The target is a translation elongation factor EFTu-like domain-containing protein from the Patescibacteria group.

Target sequence: MVEKKETTPGEEIGKVIHYFGKAMVAVVRLTGNLAVGDTVKIMRDEEEREEKVESMQVDHQPVESGKAGDEVAIKVSSPTKEGAVVYKIA

Starting nanobody, numbered sequentially rather than by an antibody scheme: QVQLVESGGGLVRPGGSLRLSCAASGSTDDIAIMGWYRQAPGKQRELVARITIVGRTKYADSVKGRFTISRDNAKNAVYLQMNSLKPEDTAVYYCNAAKAGDIGPEYWGQGTQVTVSS

Co-folded model of the target and the binder:
């Protein structure tokens, strides 16, 4: 268990700070690295789900990765609440 | 189907100040970015400043330290405080907005004239 990477259960890589409901886009303030192709777990209250990061935007421009301090926009499959915690799992 | 209406332009002496305002109406859900562009006669339209829904800003180098963009998300409004105006700031200033999404349309106002002259 302790041999796994920094994305182990309990390690967050960001929090949702805004959600665009009609576009179904979540804005995530990153505290760790995230890249197109990664899978994340988004958790709030008793709700959790996995999302594959198929695209990312910073300042309305496509990017392939983001790092701590970035605010990245990602498409999500269902409504996502502000304050949800984002964990990297792949 | 977003309408943008600018105000606050006018004639001002060099060194003076103006405050531009832009209000969005219509289908204003999911406006991700609002900003200001300007176009002087015979020149291409250029970015002046833009601001995201979460408050992250960018400025053209030519206006840094003199102009400040701000945004009121509840009113769907964006403002440009222009200080220490120079004759080269003379232009039509356009409000711009873009919605969130992969291919979101951009919306433009009709423009407001700013003239900096003695």
């Amino acid at each position: 268990m302790v041999e796994k990477k920094e994305t182990t259960p309990g390690e967050e890589i960001g929090k949702v700070i805004h959600y665009f409901g009609k576009a179904m886009v979540a804005v995530v303030r990153l505290t760790g690295n995230l890249a197109v192709g990664d899978t994340v777990k988004i958790m709030r209250d008793e709700e959790e789900r996995e999302e594959k990061v198929e695209s990312m935007q910073v300042d309305h421009q496509p990017v392939e990765s983001g790092k701590a301090g970035d605010e990245v926009a990602i498409k999500v499959s269902s409504p996502t609440k502000e304050g949800a915690v984002v964990y990297k799992i792949a | 189907q977003v309408q943008l209406v600018e105000s606050g332009g006018g004639l001002v002496r060099p060194g003076g100040s103006l405050r531009l305002s832009c209000a969005a109406s219509g289908s204003t859900d999911d406006i991700a970015i609002m900003g200001w562009y300007r176009q002087a006669p015979g020149k291409q339209r250029e970015l002046v400043a833009r601001i995201t829904i979460v408050g992250r800003t960018k400025y053209a180098d030519s206006v840094k330290g003199r102009f400040t963009i701000s945004r009121d998300n509840a009113k769907n409004a964006v403002y440009l405080q222009m200080n220490s105006l120079k004759p080269e700031d003379t232009a039509v200033y356009y409000c711009n907005a873009a919605k969130a999404g992969d291919i979101g349309p951009e919306y433009w106002g009709q423009g407001t004239q700013v003239t900096v002259s003695s």

All structures here are predictions, and every binding outcome is computed from their interfaces rather than measured.

## Mutant 1

Q: What does R56Y, in the nanobody's CDR2, do to predicted binding?

A: Computed binding goes down, and the starting design remains the template. R56 forms a salt bridge with target E71 and a hydrogen bond to the backbone of target G69, though it sits near the target's positive R29. The mutant cannot be placed reliably, so one can only infer that a rigid, neutral ring suits this polar spot less well.

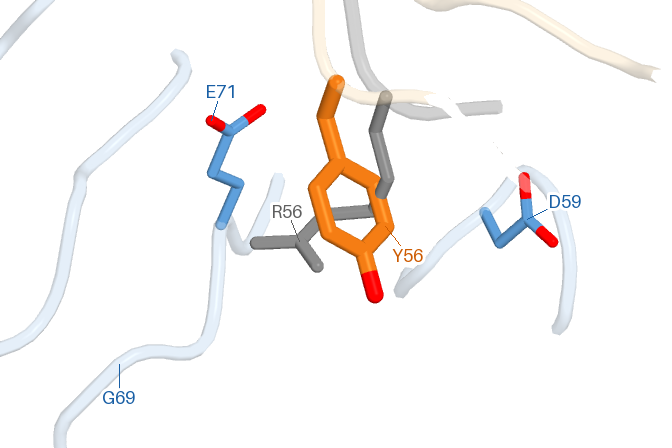
R56Y beside target D59, G69 and E71, with the old side chain gray, the new one orange and target residues blue. The close-ups each come from a single predicted structure, whose polar contacts are dashed; some don't hold up in repeat predictions, and the text doesn't count them.

## Mutant 2

Q: How does R56S fare alongside D29G and I31F in CDR1?

A: Predicted affinity is about the same, and the template stays. S56 trades the salt bridge for a hydrogen bond to target E71. G29 loses the salt bridge to target K22, F31 loses a faint contact with target F20, and binder D30 lets go of target K22 and A23. Neither salt bridge seems indispensable, at least in this combination.

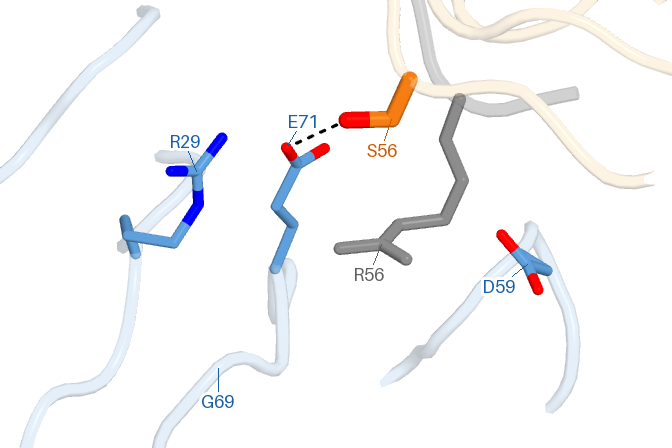
R56S with target R29, D59, G69 and E71.

## Mutant 3

Q: What comes of combining D29N, D30E and V54Y?

A: Computed binding holds roughly level, so none is kept. N29 only grazes target K22, while the longer E30 retains aspartate's contacts and adds a hydrogen bond to the backbone of target G21. In CDR2, Y54 reaches beyond target I17 to H18, V27 and E71. These gains may merely offset the lost salt bridge.

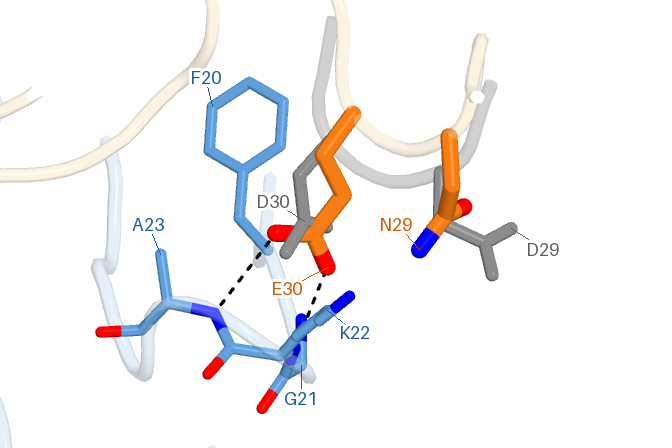
D30E and D29N near target F20, G21, K22 and A23.

## Mutant 4

Q: And D29K together with I53L and V54I?

A: This is a far poorer predicted binder, with no dependable placement, and the template stands. K29 puts a positive charge where aspartate paired with target K22. The other changes reshape the side chains resting on the target strand residues I17, H18 and F20. Repulsion or a spoiled fit could each be responsible.

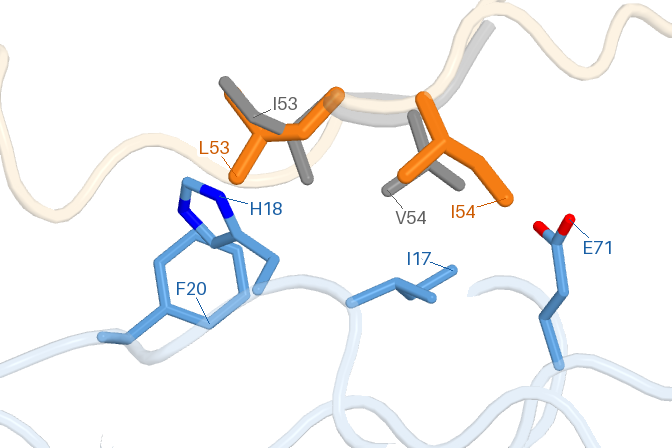
V54I and I53L, laid onto the template's pose, with target I17, H18, F20 and E71.

## Mutant 5

Q: What is the effect of D30N, V54F and G101Y?

A: The set is computed to be unfavorable and is dropped. N30 removes a negative charge beside target K22, F54 enlarges the residue against target I17, and Y101 adds a ring in CDR3 where glycine made a backbone hydrogen bond to target Q57. The resulting pose is uncertain, and no single change can be blamed.

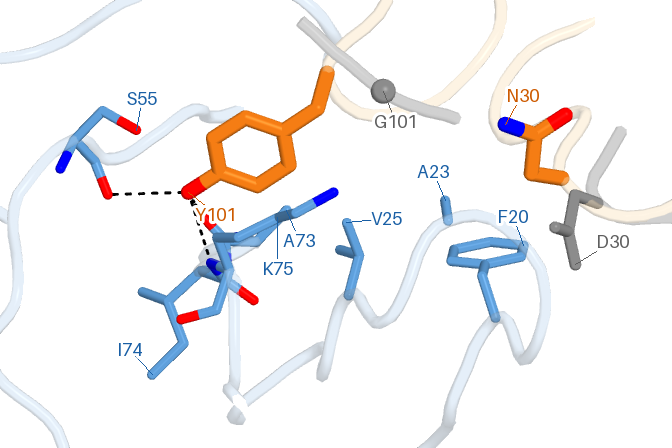
G101Y and D30N with target F20, A23, V25, S55 and A73 to K75.

## Mutant 6

Q: What if G101Y comes with I33S and A98K instead?

A: Predicted affinity increases, and all three changes enter the template. Y101 lies against target V25, Q57, A73, I74 and K75 and hydrogen-bonds to S55, including its backbone. Tyrosine plausibly suits this site because its ring covers nonpolar surface while its hydroxyl finds polar partners.

S33 hydrogen-bonds to target H60, where isoleucine leaned on D59 and H60. K98 keeps alanine's contact with that histidine, and binder I103 now meets target A23. The gain belongs to the changes as a group.

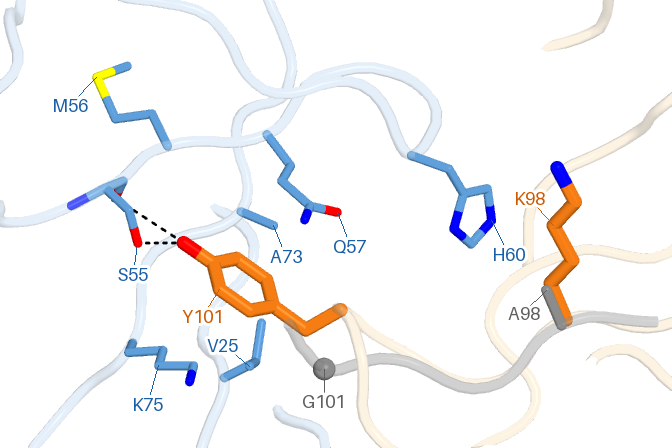
G101Y and A98K among target V25, S55, M56, Q57, H60, A73 and K75.

## Mutant 7

Q: How does the new template respond to R50Y, R56L and Y101D?

A: Computed binding goes down sharply, and the changes are discarded. Binder R50 only brushes target H60, but L56 cannot make arginine's polar bonds to target G69 and E71, and D101 is too short to cover tyrosine's site. Either loss might explain why no convincing complex emerges.

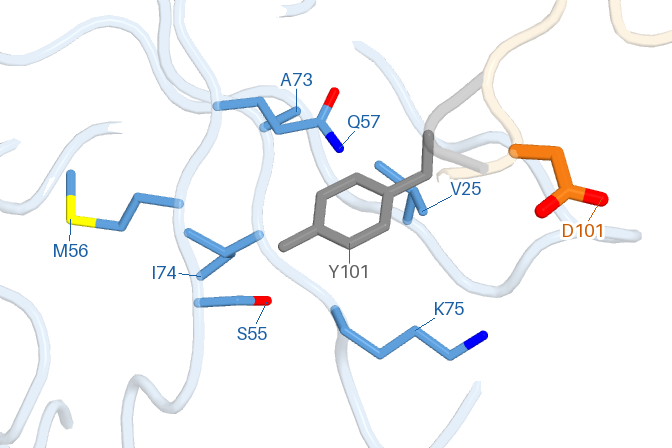
Y101D with target V25, S55 to Q57 and A73 to K75.

## Mutant 8

Q: Where do V54R, K99N and Y101E lead?

A: They are predicted to diminish binding greatly, so the template is retained. Binder K99 has just a marginal contact with target H60. The other changes bring charges to partly nonpolar surfaces, R54 by target I17 and H18, and E101 by target V25 and A73. That mismatch is a likely cause, though the pose is too uncertain to show it.

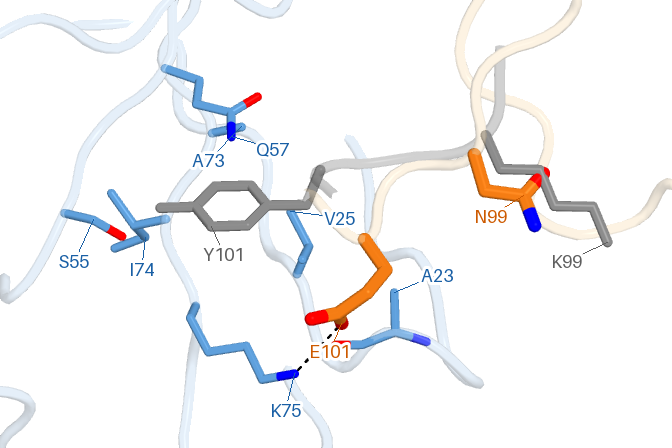
Y101E and K99N near target A23, V25, S55, Q57 and A73 to K75.

## Mutant 9

Q: What about D30Y, Y101N and I103L?

A: Predicted affinity decreases steeply, no clear pose is found, and nothing carries forward. Y30 replaces a compact acid that hydrogen-bonds to the backbone of target K22 and A23, and L103 alters the side chain touching A23. N101 can still form hydrogen bonds but lacks the ring's broad surface. Their separate effects are unknown.

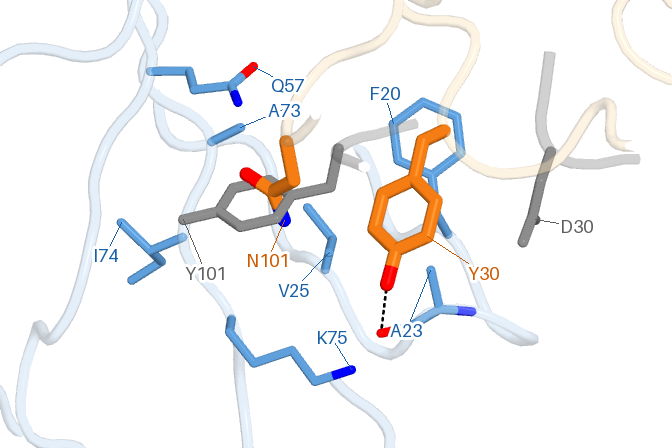
Y101N and D30Y with target F20, A23, V25, Q57 and A73 to K75.

## Mutant 10

Q: How do D30F, R56H and I103Y work out?

A: Together they are computed to be strongly unfavorable, leaving the template as it is. F30 has no side-chain acceptor for the backbone of the target's K22 loop, H56 has less reach toward target E71, and Y103 adds bulk by target A23. Crowding or lost polar bonds could account for the lack of a settled pose.

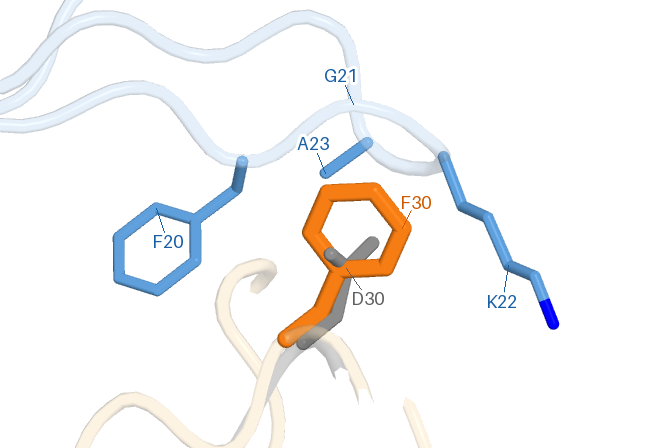
D30F, laid onto the template's pose, beside target F20, G21, K22 and A23.

## Mutant 11

Q: What does A100T do by itself in CDR3?

A: It is predicted to boost binding greatly and joins the template. Alanine touches target F20, whereas threonine touches both F20 and V25, although binder I103 loses its contact with target A23. The small branched side chain probably fills spare room between these hydrophobic strand residues.

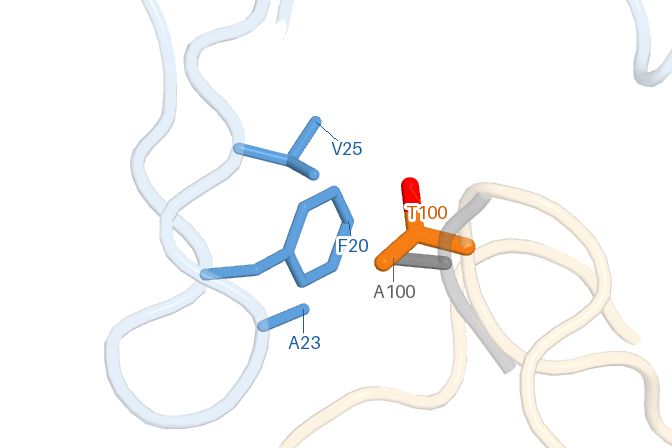
A100T next to target F20, A23 and V25.

## Mutant 12

Q: What follows from T52S, V54E and Y101R?

A: The mutant is a much poorer predicted binder and is set aside. Binder T52 has no consistent target contact to lose. E54 brings charge to target I17, while R101 swaps the ring for a positive group that target K75 might repel. Without a trustworthy pose, these remain possibilities.

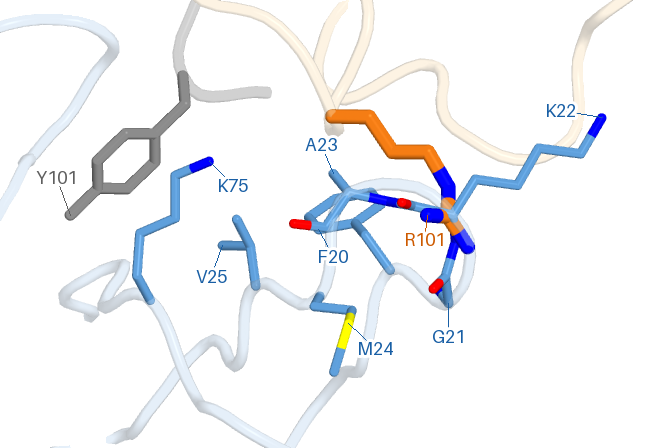
Y101R, laid onto the template's pose, with target F20 through V25 and K75.

## Mutant 13

Q: What happens when Y101E is the only change?

A: Computed binding goes down by a wide margin, so tyrosine stays. In the template it spans target V25, Q57 and A73 to K75 and hydrogen-bonds to S55 and the A73 backbone. Glutamate might in principle pair with target K75, yet it yields no reliable complex. Charge apparently cannot substitute for the ring's fit.

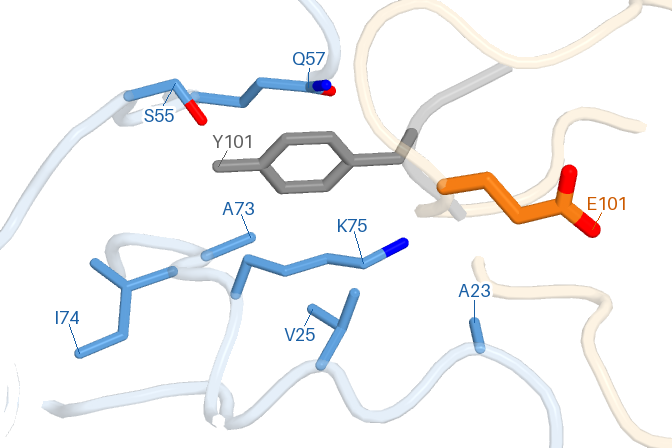
Y101E with target A23, V25, S55, Q57 and A73 to K75.

## Mutant 14

Q: And Y101G, which restores the starting residue?

A: Predicted affinity decreases markedly, and the template keeps Y101. The nanobody still docks, but G101 offers only a backbone hydrogen bond to target Q57. Since glycine introduces neither charge nor bulk, this is the clearest sign that the tyrosine side chain itself supports predicted binding.

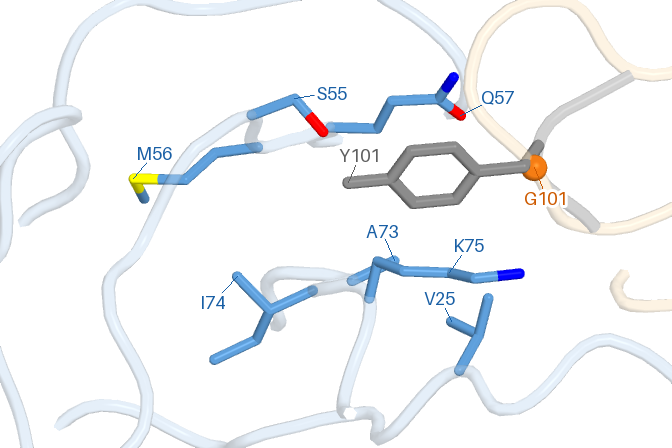
Y101G with target V25, S55 to Q57 and A73 to K75.

## Mutant 15

Q: How does K98R compare with the template?

A: Computed binding is essentially unchanged, and lysine is retained. Both side chains rest against target H60 in its loop. Each is long and positive, and arginine's larger head group finds no new partner, which may be why they behave alike.

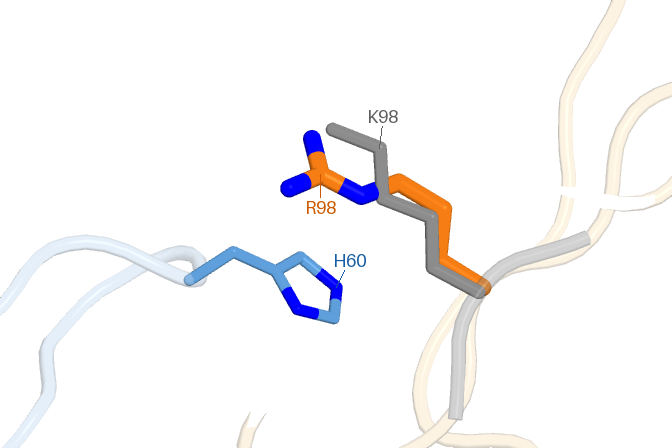
K98R beside target H60.

## Mutant 16

Q: What is the result of V54Y, K98N and T100V?

A: The combination is predicted to diminish binding and is not adopted. Y54 extends from target I17 and H18 to V27 and E71, N98 still meets target H60, and V100 still meets target F20 and V25. The contacts do not explain the decline. Lysine's charge or threonine's hydroxyl may matter, but neither is tested alone.

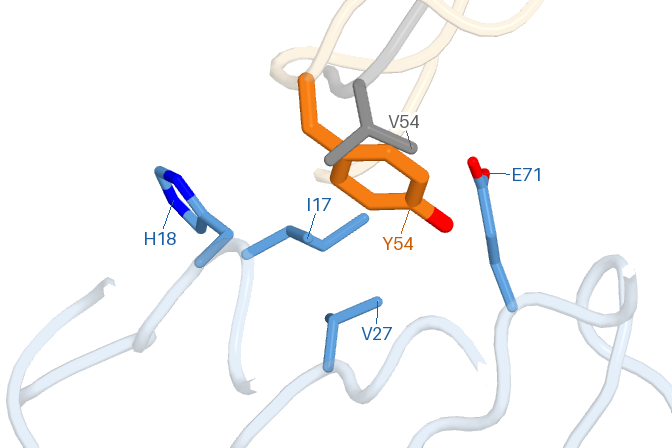
V54Y with target I17, H18, V27 and E71.

## Mutant 17

Q: What do I31V in CDR1 and P105T and E106G in CDR3 bring?

A: This is a better predicted binder and becomes the template. V31 skims target F20 just as isoleucine does, and positions 105 and 106 make no lasting target contact before or after. Elsewhere, binder Y101 gains a backbone hydrogen bond to target Q57, and binder I103 reaches target P62. The effect seems indirect, perhaps through CDR3 settling differently once the proline is gone and a flexible glycine is present.

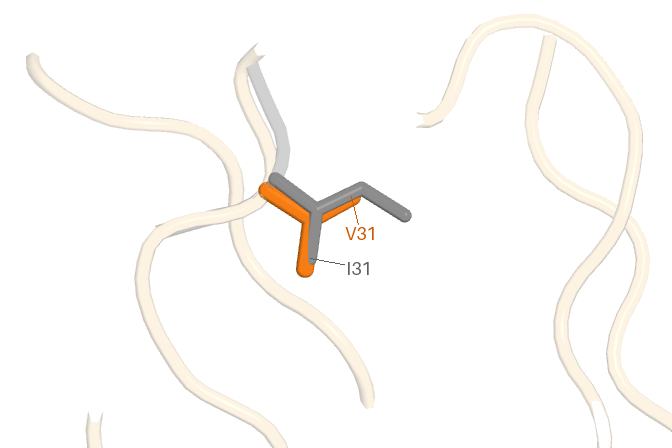
I31V, with no target residue close enough to be drawn.

## Mutant 18

Q: How do D29E, T100K and D102S turn out?

A: Computed binding goes down heavily, the pose becomes doubtful, and the template is kept. Binder D29 now only lightly contacts target F20 and K22, as binder D102 does target Q57 and H60. T100K is the natural suspect, since it puts a long, charged side chain against target F20 and V25, but its effect is not isolated.

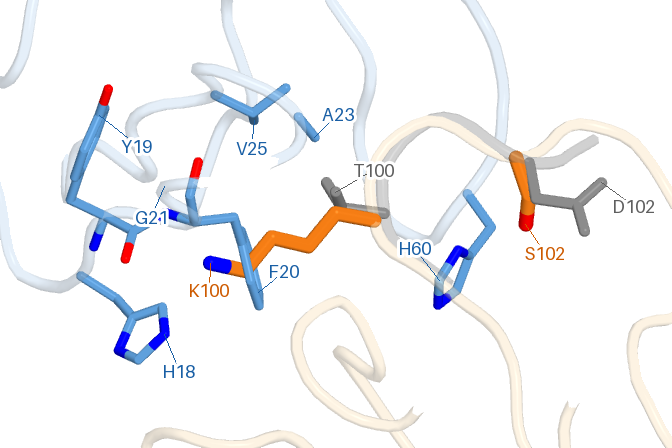
T100K and D102S, laid onto the template's pose, with target H18 to G21, A23, V25 and H60.

## The final design

Mutant 17 is the best overall, carrying I31V, I33S, A98K, A100T, G101Y, P105T and E106G. It is a far better predicted binder than the starting nanobody, and its interface is modelled with confidence.

Final sequence: QVQLVESGGGLVRPGGSLRLSCAASGSTDDVASMGWYRQAPGKQRELVARITIVGRTKYADSVKGRFTISRDNAKNAVYLQMNSLKPEDTAVYYCNAKKTYDIGTGYWGQGTQVTVSS

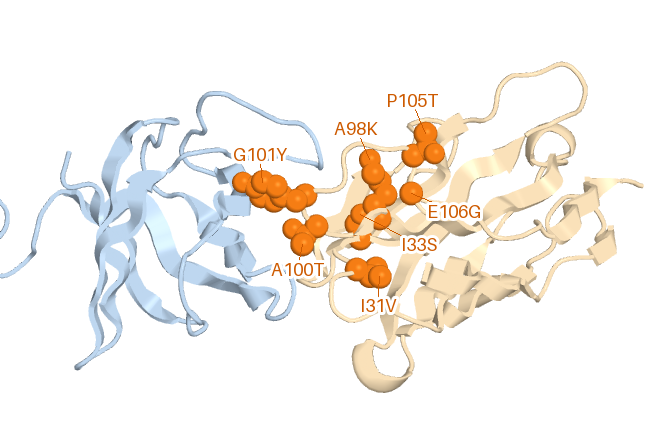
The whole final complex, with the target pale blue, the binder pale orange and side chains that differ from the start as orange spheres.

## What this target wants

The predictions chiefly favor two neighboring CDR3 residues. Binder position 101 wants tyrosine, with its ring against target V25, Q57 and A73 to K75 and hydrogen bonds to S55 and nearby backbone. Position 100 wants a small branched residue against target F20 and V25, with threonine the supported choice.

Around them, the favored design has S33 and a long, positive residue at 98 meeting target H60, and compact hydrophobic A32, I53 and V54 along target I17, H18 and F20. It keeps an acid at 30 for the backbone of the target's K22 loop and a polar partner for target E71 at 56, preferably arginine, though serine is tolerated in one combination. Changes away from the interface, as at 31, 105 and 106 together, can also improve predicted binding.

The predictions argue most directly against glycine or glutamate at 101 and tyrosine at 56. With less certainty, because these changes come only in groups, they discourage other replacements of Y101, aromatic rings at 30, charges at 54, and lysine at 29 or 100.